Mutating an antibody Fv against Na(+)-translocating NADH-quinone reductase subunit F

Target sequence, from Bacteroidota: MNIVGRELEADGFEFMAVNSKPKKNPQFMCLKEKKLHFIVVRNVVYPKNPRAYDTVFMKKMKENAEKFEARAYYAGVGLSNATDQKLPVSLNEDYVVDYDGLIEV

Starting Fv, numbered sequentially along each chain: VH: EVQLVQSGAEVKKPGSSVKVSCKASGGIFSDMIISWVRQAPGQGLEWMGGYFIFSDAANYAQKFQGRVTITADESTSTAYMELSSLRSEDTAVYYCARLIIGHNEVTGLVALYLEYWGQGTLVTVSS VL: DIQMTQSPSSLSASVGDRVTITCRASQSIDSDLNWYQQKPGKAPKLLIYDASSLQSGVPSRFSGSGSGTDFTLTISSLQPEDFATYYCQQSDSYPFTFGQGTKLEIK

In silico complex, binder last:
Amino acid sequence: MNIVGRELEADGFEFMAVNSKPKKNPQFMCLKEKKLHFIVVRNVVYPKNPRAYDTVFMKKMKENAEKFEARAYYAGVGLSNATDQKLPVSLNEDYVVDYDGLIEV
Amino acid sequence: EVQLVQSGAEVKKPGSSVKVSCKASGGIFSDMIISWVRQAPGQGLEWMGGYFIFSDAANYAQKFQGRVTITADESTSTAYMELSSLRSEDTAVYYCARLIIGHNEVTGLVALYLEYWGQGTLVTVSS
Amino acid sequence: DIQMTQSPSSLSASVGDRVTITCRASQSIDSDLNWYQQKPGKAPKLLIYDASSLQSGVPSRFSGSGSGTDFTLTISSLQPEDFATYYCQQSDSYPFTFGQGTKLEIK
Repeated sequence: MNIVGRELEADGFEFMAVNSKPKKNPQFMCLKEKKLHFIVVRNVVYPKNPRAYDTVFMKKMKENAEKFEARAYYAGVGLSNATDQKLPVSLNEDYVVDYDGLIEV
Repeated sequence: EVQLVQSGAEVKKPGSSVKVSCKASGGIFSDMIISWVRQAPGQGLEWMGGYFIFSDAANYAQKFQGRVTITADESTSTAYMELSSLRSEDTAVYYCARLIIGHNEVTGLVALYLEYWGQGTLVTVSS
Repeated sequence: DIQMTQSPSSLSASVGDRVTITCRASQSIDSDLNWYQQKPGKAPKLLIYDASSLQSGVPSRFSGSGSGTDFTLTISSLQPEDFATYYCQQSDSYPFTFGQGTKLEIK
């Protein structure tokens, strides 16, 4: 969440709304170059692929975005234990981030 | 036709909270974006924040961050603005308004504007 | 925050006059400028959005122009119902900000 938000801000996005509530989507509703973007963020723990998203869910999110003439995006943030990828990720331990930007759906 | 009807005037003491309601009709409530704007007596207009109903997501002006909360109840088509830790300078008429996301038909570029306004709610904070 | 400065703060005019109100932004806001009319005891009413687009139901004597930092609202032939306070508002970035208002009075 914070990593995606910081990258969006650095890339000139202006936020209309940010959602931090559990199970509420999208996480970001924002503008760049006067075009509206709805962005769903998912934290994905190794070994799951952070670039693979729920296509049924994202199709529904695209339909919601179309009501506002907005484009829908997925941002997958891969997380793994910095010491050993086989170990769990925890808030008290170092972790590695694998994030490669937005995927338009 | 979209209409926004607000709750009645309130008199509050410093340090208390106020919660103003804004009932919408004549549209699909979940598709609305509701903004709150206030106007102190004899003064201009001040935007407080906006709220997307369908996603339950808000953005607040930094001046009000931590004191303002915007919520909604879809079952009653009603949005709410709650302002806490009231001070005398919070005396104002509070408006709800629907933000419209307009699009240029040729370029697709977004234009944002406040088209439908509630009648306003006077909140008086007196010591 | 983007500061919006209106000029003049107040204006006296007669029915039939051409009236011009200006609004300056503290930084470029492209065309993201709206104009509102407010009468005493009433909510603001949208007149112009996106600098120059006339809202449905607003008389054609109202027009808006400008881009970047300098914007103008024009009333080509003032009518009795046009005496009100006028506000510009930028919608380029949050927080949305309004000019301090221009009160238009009958001469």

The site spanned the target's strands (E14 to N19, M29, L31, K35, L36, F38), nearby loops (K24 to P26, E33, K34, E69) and helical residues N64, K67 and F68. All structures and outcomes here were computed, and none was tested experimentally.

The first trial changed the binder by heavy-chain F52Y and A57V, both in CDR-H2, and what followed was weaker predicted binding. Tyrosine kept target A17 and M29 but lost M16, while valine touched target N19 as alanine had. A hydroxyl may suit this greasy patch poorly.

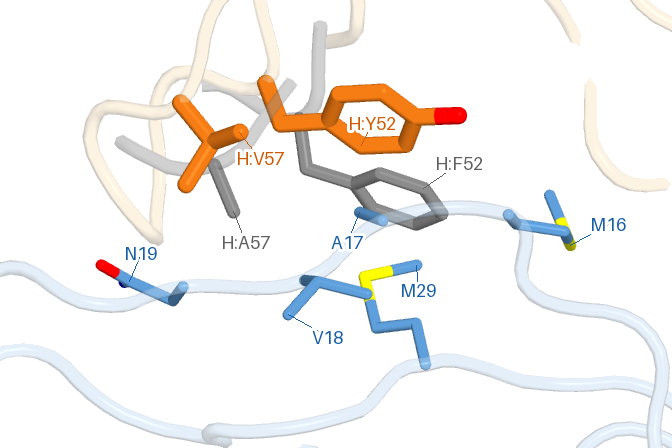
Heavy-chain F52Y and A57V near target M16, N19 and M29, with old side chains gray, new ones orange and the target blue. Here and below, any dashes link polar atoms that lie close in one sampled model; the description keeps to bonds found in a majority of the models.

For the variant with heavy-chain F52M and L109P plus light-chain D30S and S93L, predicted affinity fell sharply. No reliable complex emerged to explain it. Losing the ring against target M16 and M29, or putting proline in CDR-H3 beside target K34, could have contributed.

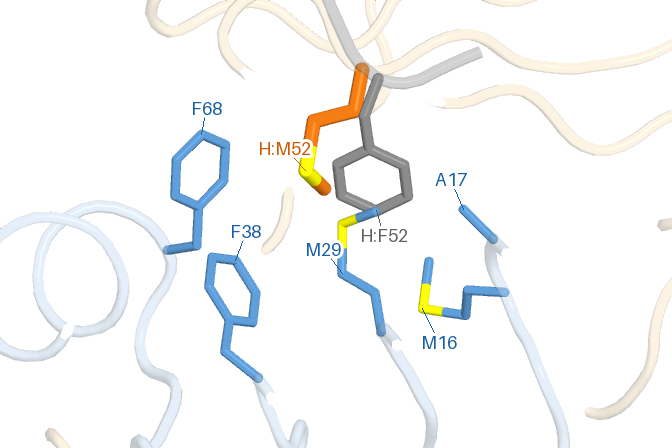
Heavy-chain F52M with target M16, A17 and M29.

With heavy-chain D31E and N59Y, modelled recognition deteriorated. Neither new residue held a steady contact. Aspartate had only grazed target K67 and F68, but asparagine had hydrogen-bonded to the backbone of target F15, making it the likelier loss.

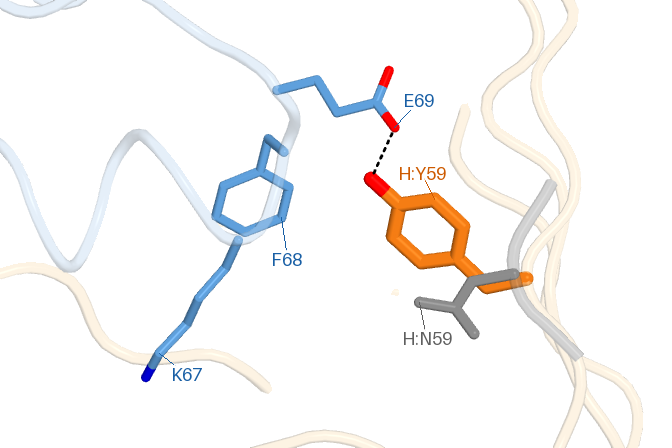
Heavy-chain N59Y with target K67, F68 and E69, the old binder laid onto the new pose.

After light-chain D32Q, S93L and Y94I, predicted affinity was lower. Leucine gained contact with target E14, but neutral glutamine gave up the salt bridge to target K34, and isoleucine kept target M16 while losing F15.

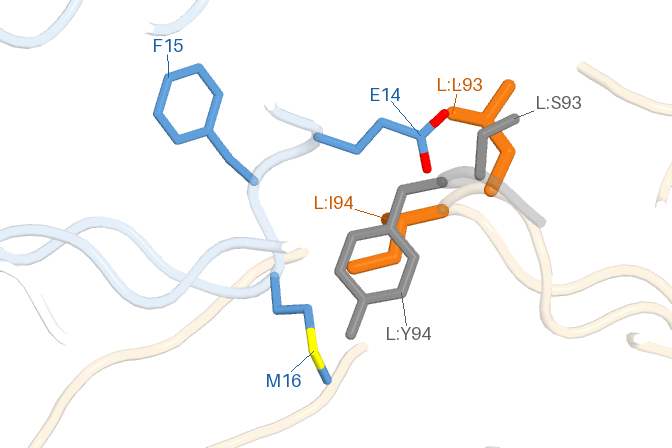
Light-chain Y94I and S93L beside target E14, F15 and M16.

When heavy-chain M32F, F52W and L109N went in, the starting design was outperformed as a predicted binder, and this variant became the current lead. Tryptophan kept target M16, A17 and M29 and also reached L36, F38 and F68, suggesting a hydrophobic patch with room for a larger ring. Asparagine added a hydrogen bond to target K35, and light-chain D30 and D92 formed salt bridges with target K34. Heavy-chain position 32 had no steady contact before or after. The credit could not be divided among the mutations.

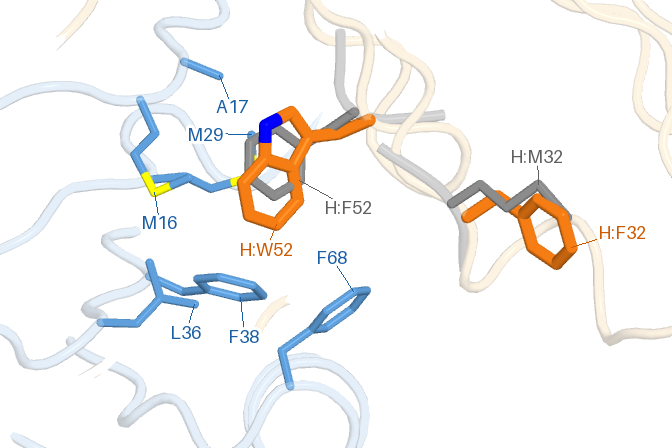
Heavy-chain F52W and M32F with target M16, M29, L36, F38 and F68.

The verdict on heavy-chain S55A and D56E was improved predicted binding, so both were carried forward. Alanine preserved serine's contact with target M29 and its backbone hydrogen bond to target N19. Glutamate kept a salt bridge to target K24 but let go of K21. These contacts did not explain the gain.

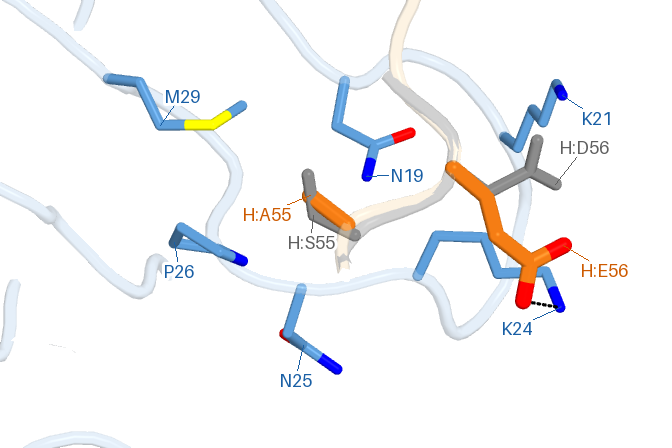
Heavy-chain S55A and D56E near target N19, K21, K24 and M29.

Heavy-chain A55T and A58T came next, with light-chain D92Y, and predicted binding was badly impaired. Heavy-chain T55 additionally reached target P26, and heavy-chain T58 made a backbone hydrogen bond with target V18. However, tyrosine gave up a salt bridge to target K34, and heavy-chain D31 lost one to target K67. The lost charge pairs may have outweighed the additions.

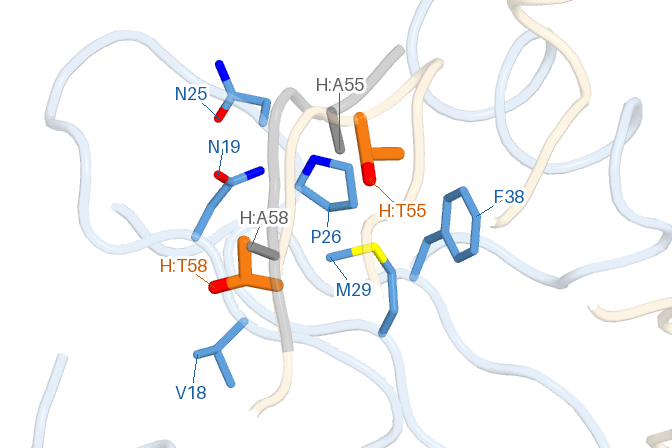
Heavy-chain A55T and A58T beside target V18, N19, P26 and M29.

With heavy-chain F54K and L112V, predicted affinity dropped far below the current lead's, and no pose was dependable. Phenylalanine had nestled against target P26, F38, N64 and F68, a largely nonpolar spot where a charge would probably be costly. The shorter valine may also have fallen short of target M16, which leucine had touched.

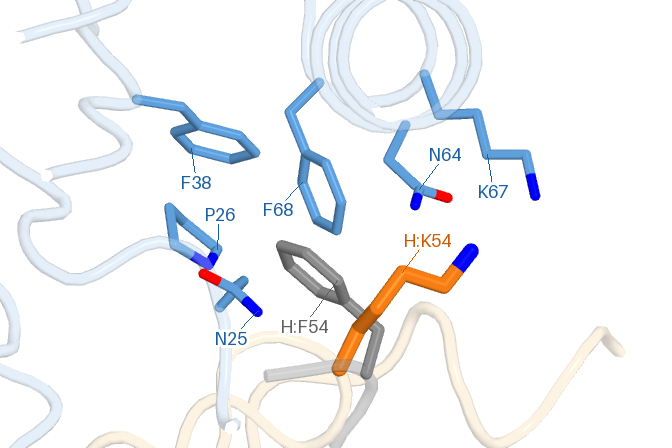
Heavy-chain F54K near target P26, F38, N64 and F68, the variant laid onto the earlier design's pose.

Once heavy-chain F54Y and N109D were made, modelled recognition worsened. Tyrosine kept the ring's contacts and added a hydrogen bond to target N64, while aspartate turned the hydrogen bond with target K35 into a salt bridge. Heavy-chain D31 lost target K67. Polar groups must shed water to make such bonds, which may be why they did not pay.

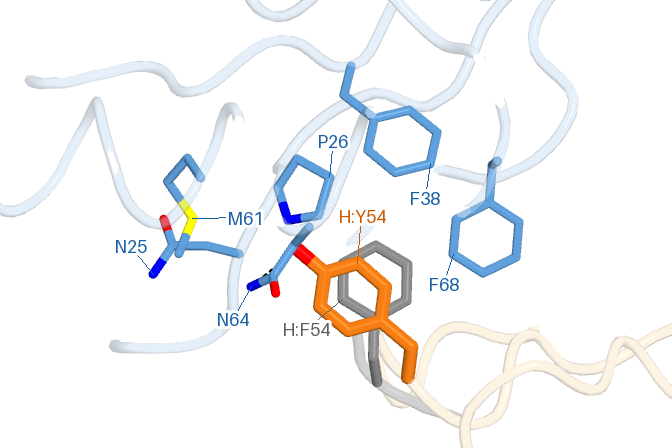
Heavy-chain F54Y among target P26, F38, N64 and F68.

After heavy-chain A57G, A58T and N104D, expected affinity was lower. Glycine only brushed target N19, where alanine had packed, and threonine again bonded to the backbone of target V18. Position 104 in CDR-H3 had no steady contact either way. Heavy-chain I33 and W52 both lost target F68, perhaps reflecting a poorer fit against the helix.

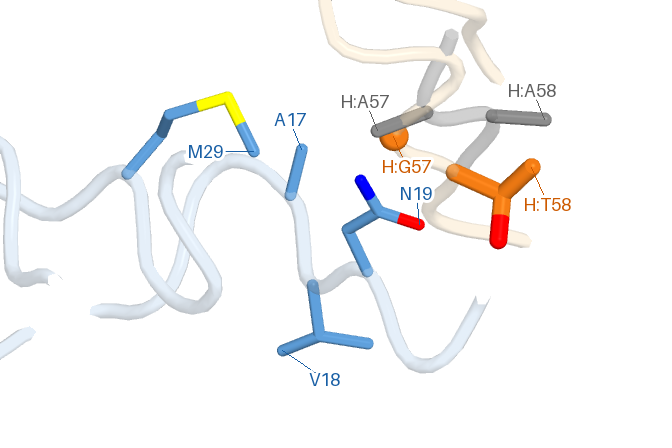
Heavy-chain A57G and A58T with target A17, V18, N19 and M29.

Against heavy-chain E56T with light-chain Y94F, the current lead remained the better predicted binder. Threonine traded the salt bridge to target K24 for a backbone hydrogen bond to target K21. Phenylalanine kept target M16 and added a backbone hydrogen bond to target E14, so the missing charge seemed the likelier cause.

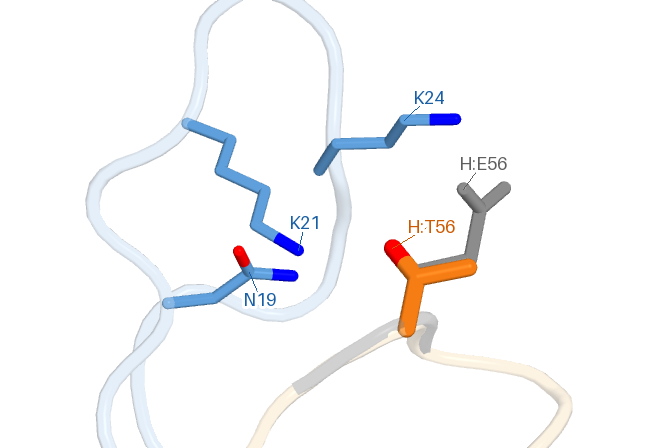
Heavy-chain E56T near target N19, K21 and K24.

The verdict on heavy-chain E56D with light-chain D92T was reduced predicted binding. The restored aspartate paired with both target K21 and K24, but threonine lost the salt bridge to target K34, and heavy-chain W52 slipped off target F68. Engaging K21 apparently did not compensate.

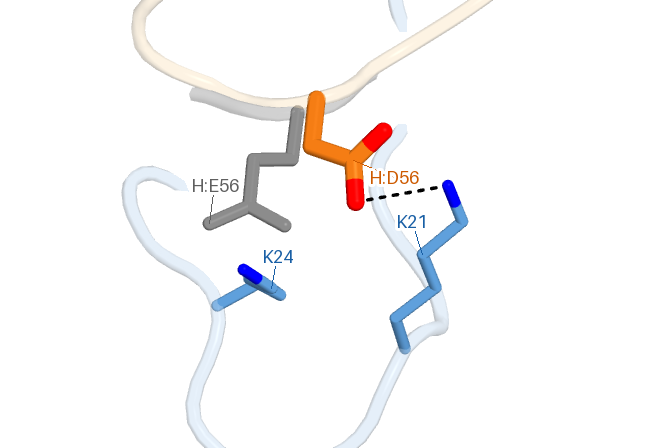
Heavy-chain E56D with target K21 and K24.

The binder next took heavy-chain A55I and V110I, and a large loss of predicted binding followed. Heavy-chain I110 kept valine's contacts with target L31 and K34. Heavy-chain I55 reached target P26 but lost the backbone hydrogen bond to target N19, while neighbouring F54 came away from target P26 and F38. Isoleucine may have been too bulky for this part of CDR-H2.

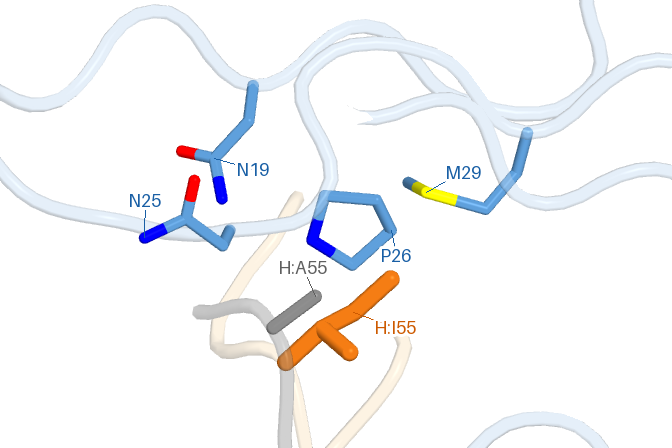
Heavy-chain A55I beside target N19, P26 and M29.

For heavy-chain D31M, A58I and L99Y with light-chain D30Q, predicted affinity fell steeply, and no convincing pose was found. The aspartates had formed salt bridges with target K67 and K34, which their neutral replacements could not make. The other changes put more bulk near target V18 and M16, so the cause stayed uncertain.

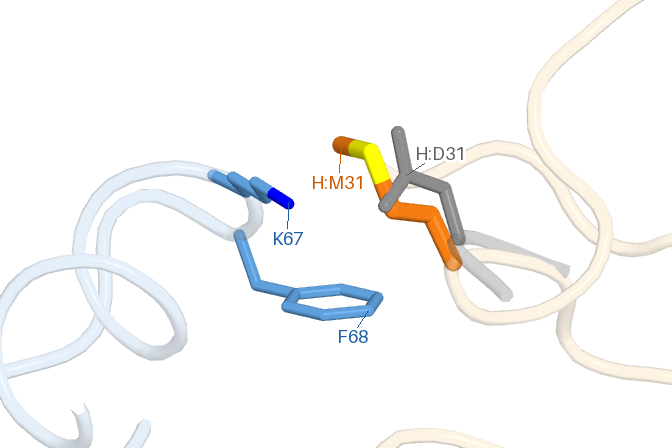
Heavy-chain D31M near target K67 and F68, the variant laid onto the earlier design's pose.

With heavy-chain N59D and V110I, modelled recognition deteriorated greatly. Aspartate lost the hydrogen bond to the backbone of target M16, plausibly because it lacks asparagine's donor group. Isoleucine kept target L31 and the backbone bond with K34 but no longer packed against that lysine, and heavy-chain T107 lost its bond to target K35.

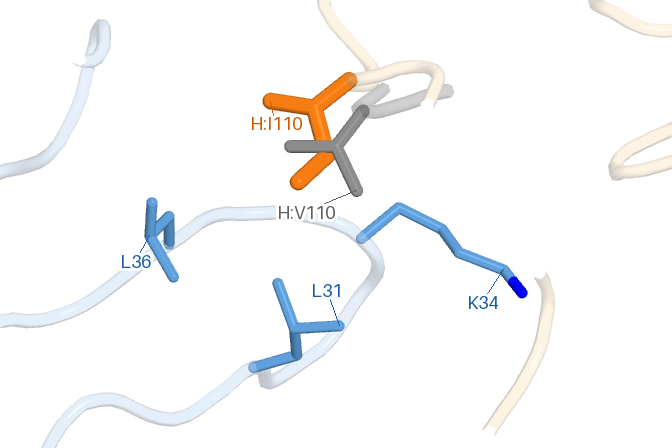
Heavy-chain V110I with target L31, K34 and L36.

After heavy-chain A55T, A57G, A58T and N104D, predicted affinity was higher, and all were kept. Heavy-chain T55 retained the backbone bond to target N19 and extended alanine's contact with target M29 to P26 and F38. Heavy-chain T58 bonded to target V18, while G57 made only light contact and D104 nothing steady. The other three mutations had lost without A55T, so it made the difference here, probably by filling space without disturbing the backbone bond. Its earlier failure came with light-chain D92Y and without heavy-chain A57G and N104D, so context mattered.

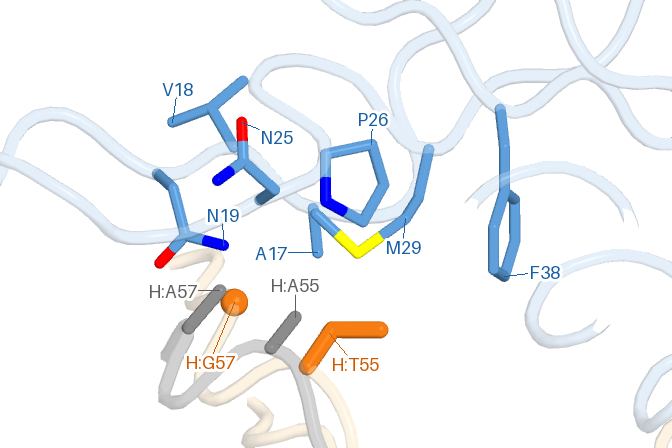
Heavy-chain A55T and A57G near target V18, N19, P26, M29 and F38.

That variant was the best overall, with a confidently modelled interface and far better predicted binding than the start. It carried heavy-chain M32F, F52W, S55T, D56E, A57G, A58T, N104D and L109N, with the light chain unchanged.

Final Fv: VH: EVQLVQSGAEVKKPGSSVKVSCKASGGIFSDFIISWVRQAPGQGLEWMGGYWIFTEGTNYAQKFQGRVTITADESTSTAYMELSSLRSEDTAVYYCARLIIGHDEVTGNVALYLEYWGQGTLVTVSS VL: DIQMTQSPSSLSASVGDRVTITCRASQSIDSDLNWYQQKPGKAPKLLIYDASSLQSGVPSRFSGSGSGTDFTLTISSLQPEDFATYYCQQSDSYPFTFGQGTKLEIK

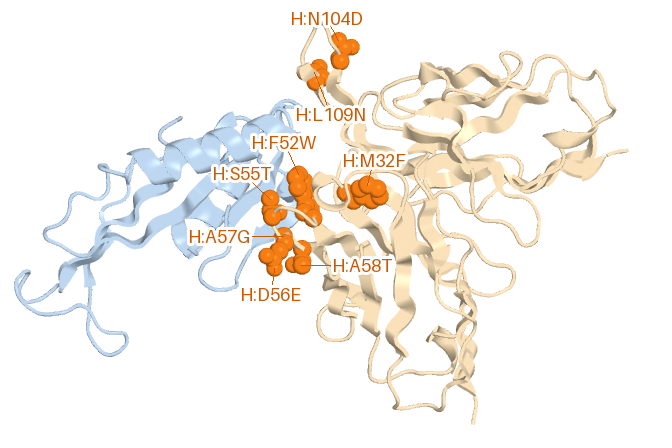
The final complex, target pale blue and binder pale orange, with side chains that differ from the start as orange spheres.

For this target, the predictions favored a hydrophobic centre built on CDR-H2: tryptophan at heavy-chain 52 against target M16, M29, L36, F38 and F68, and phenylalanine at heavy-chain 54 against the helix. Heavy-chain 55 suited a small residue that preserved the backbone bond to target N19, with threonine best alongside heavy-chain G57, T58 and D104. Heavy-chain N59 supplied a donor for the target's strand backbone, and heavy-chain N109 and V110 held target K34 and K35.

Around that centre, the predictions favored acids facing the target's lysines: heavy-chain E56 for K24, and light-chain D30 and D32 for K34. Light-chain D92 also looked worth keeping, although its salt bridge was absent from the final model. They argued against tyrosine at heavy-chain 52 or 54, lysine at 54, isoleucine at 55 or 110, and removal of those acids, though each of these was only tried alongside other mutations.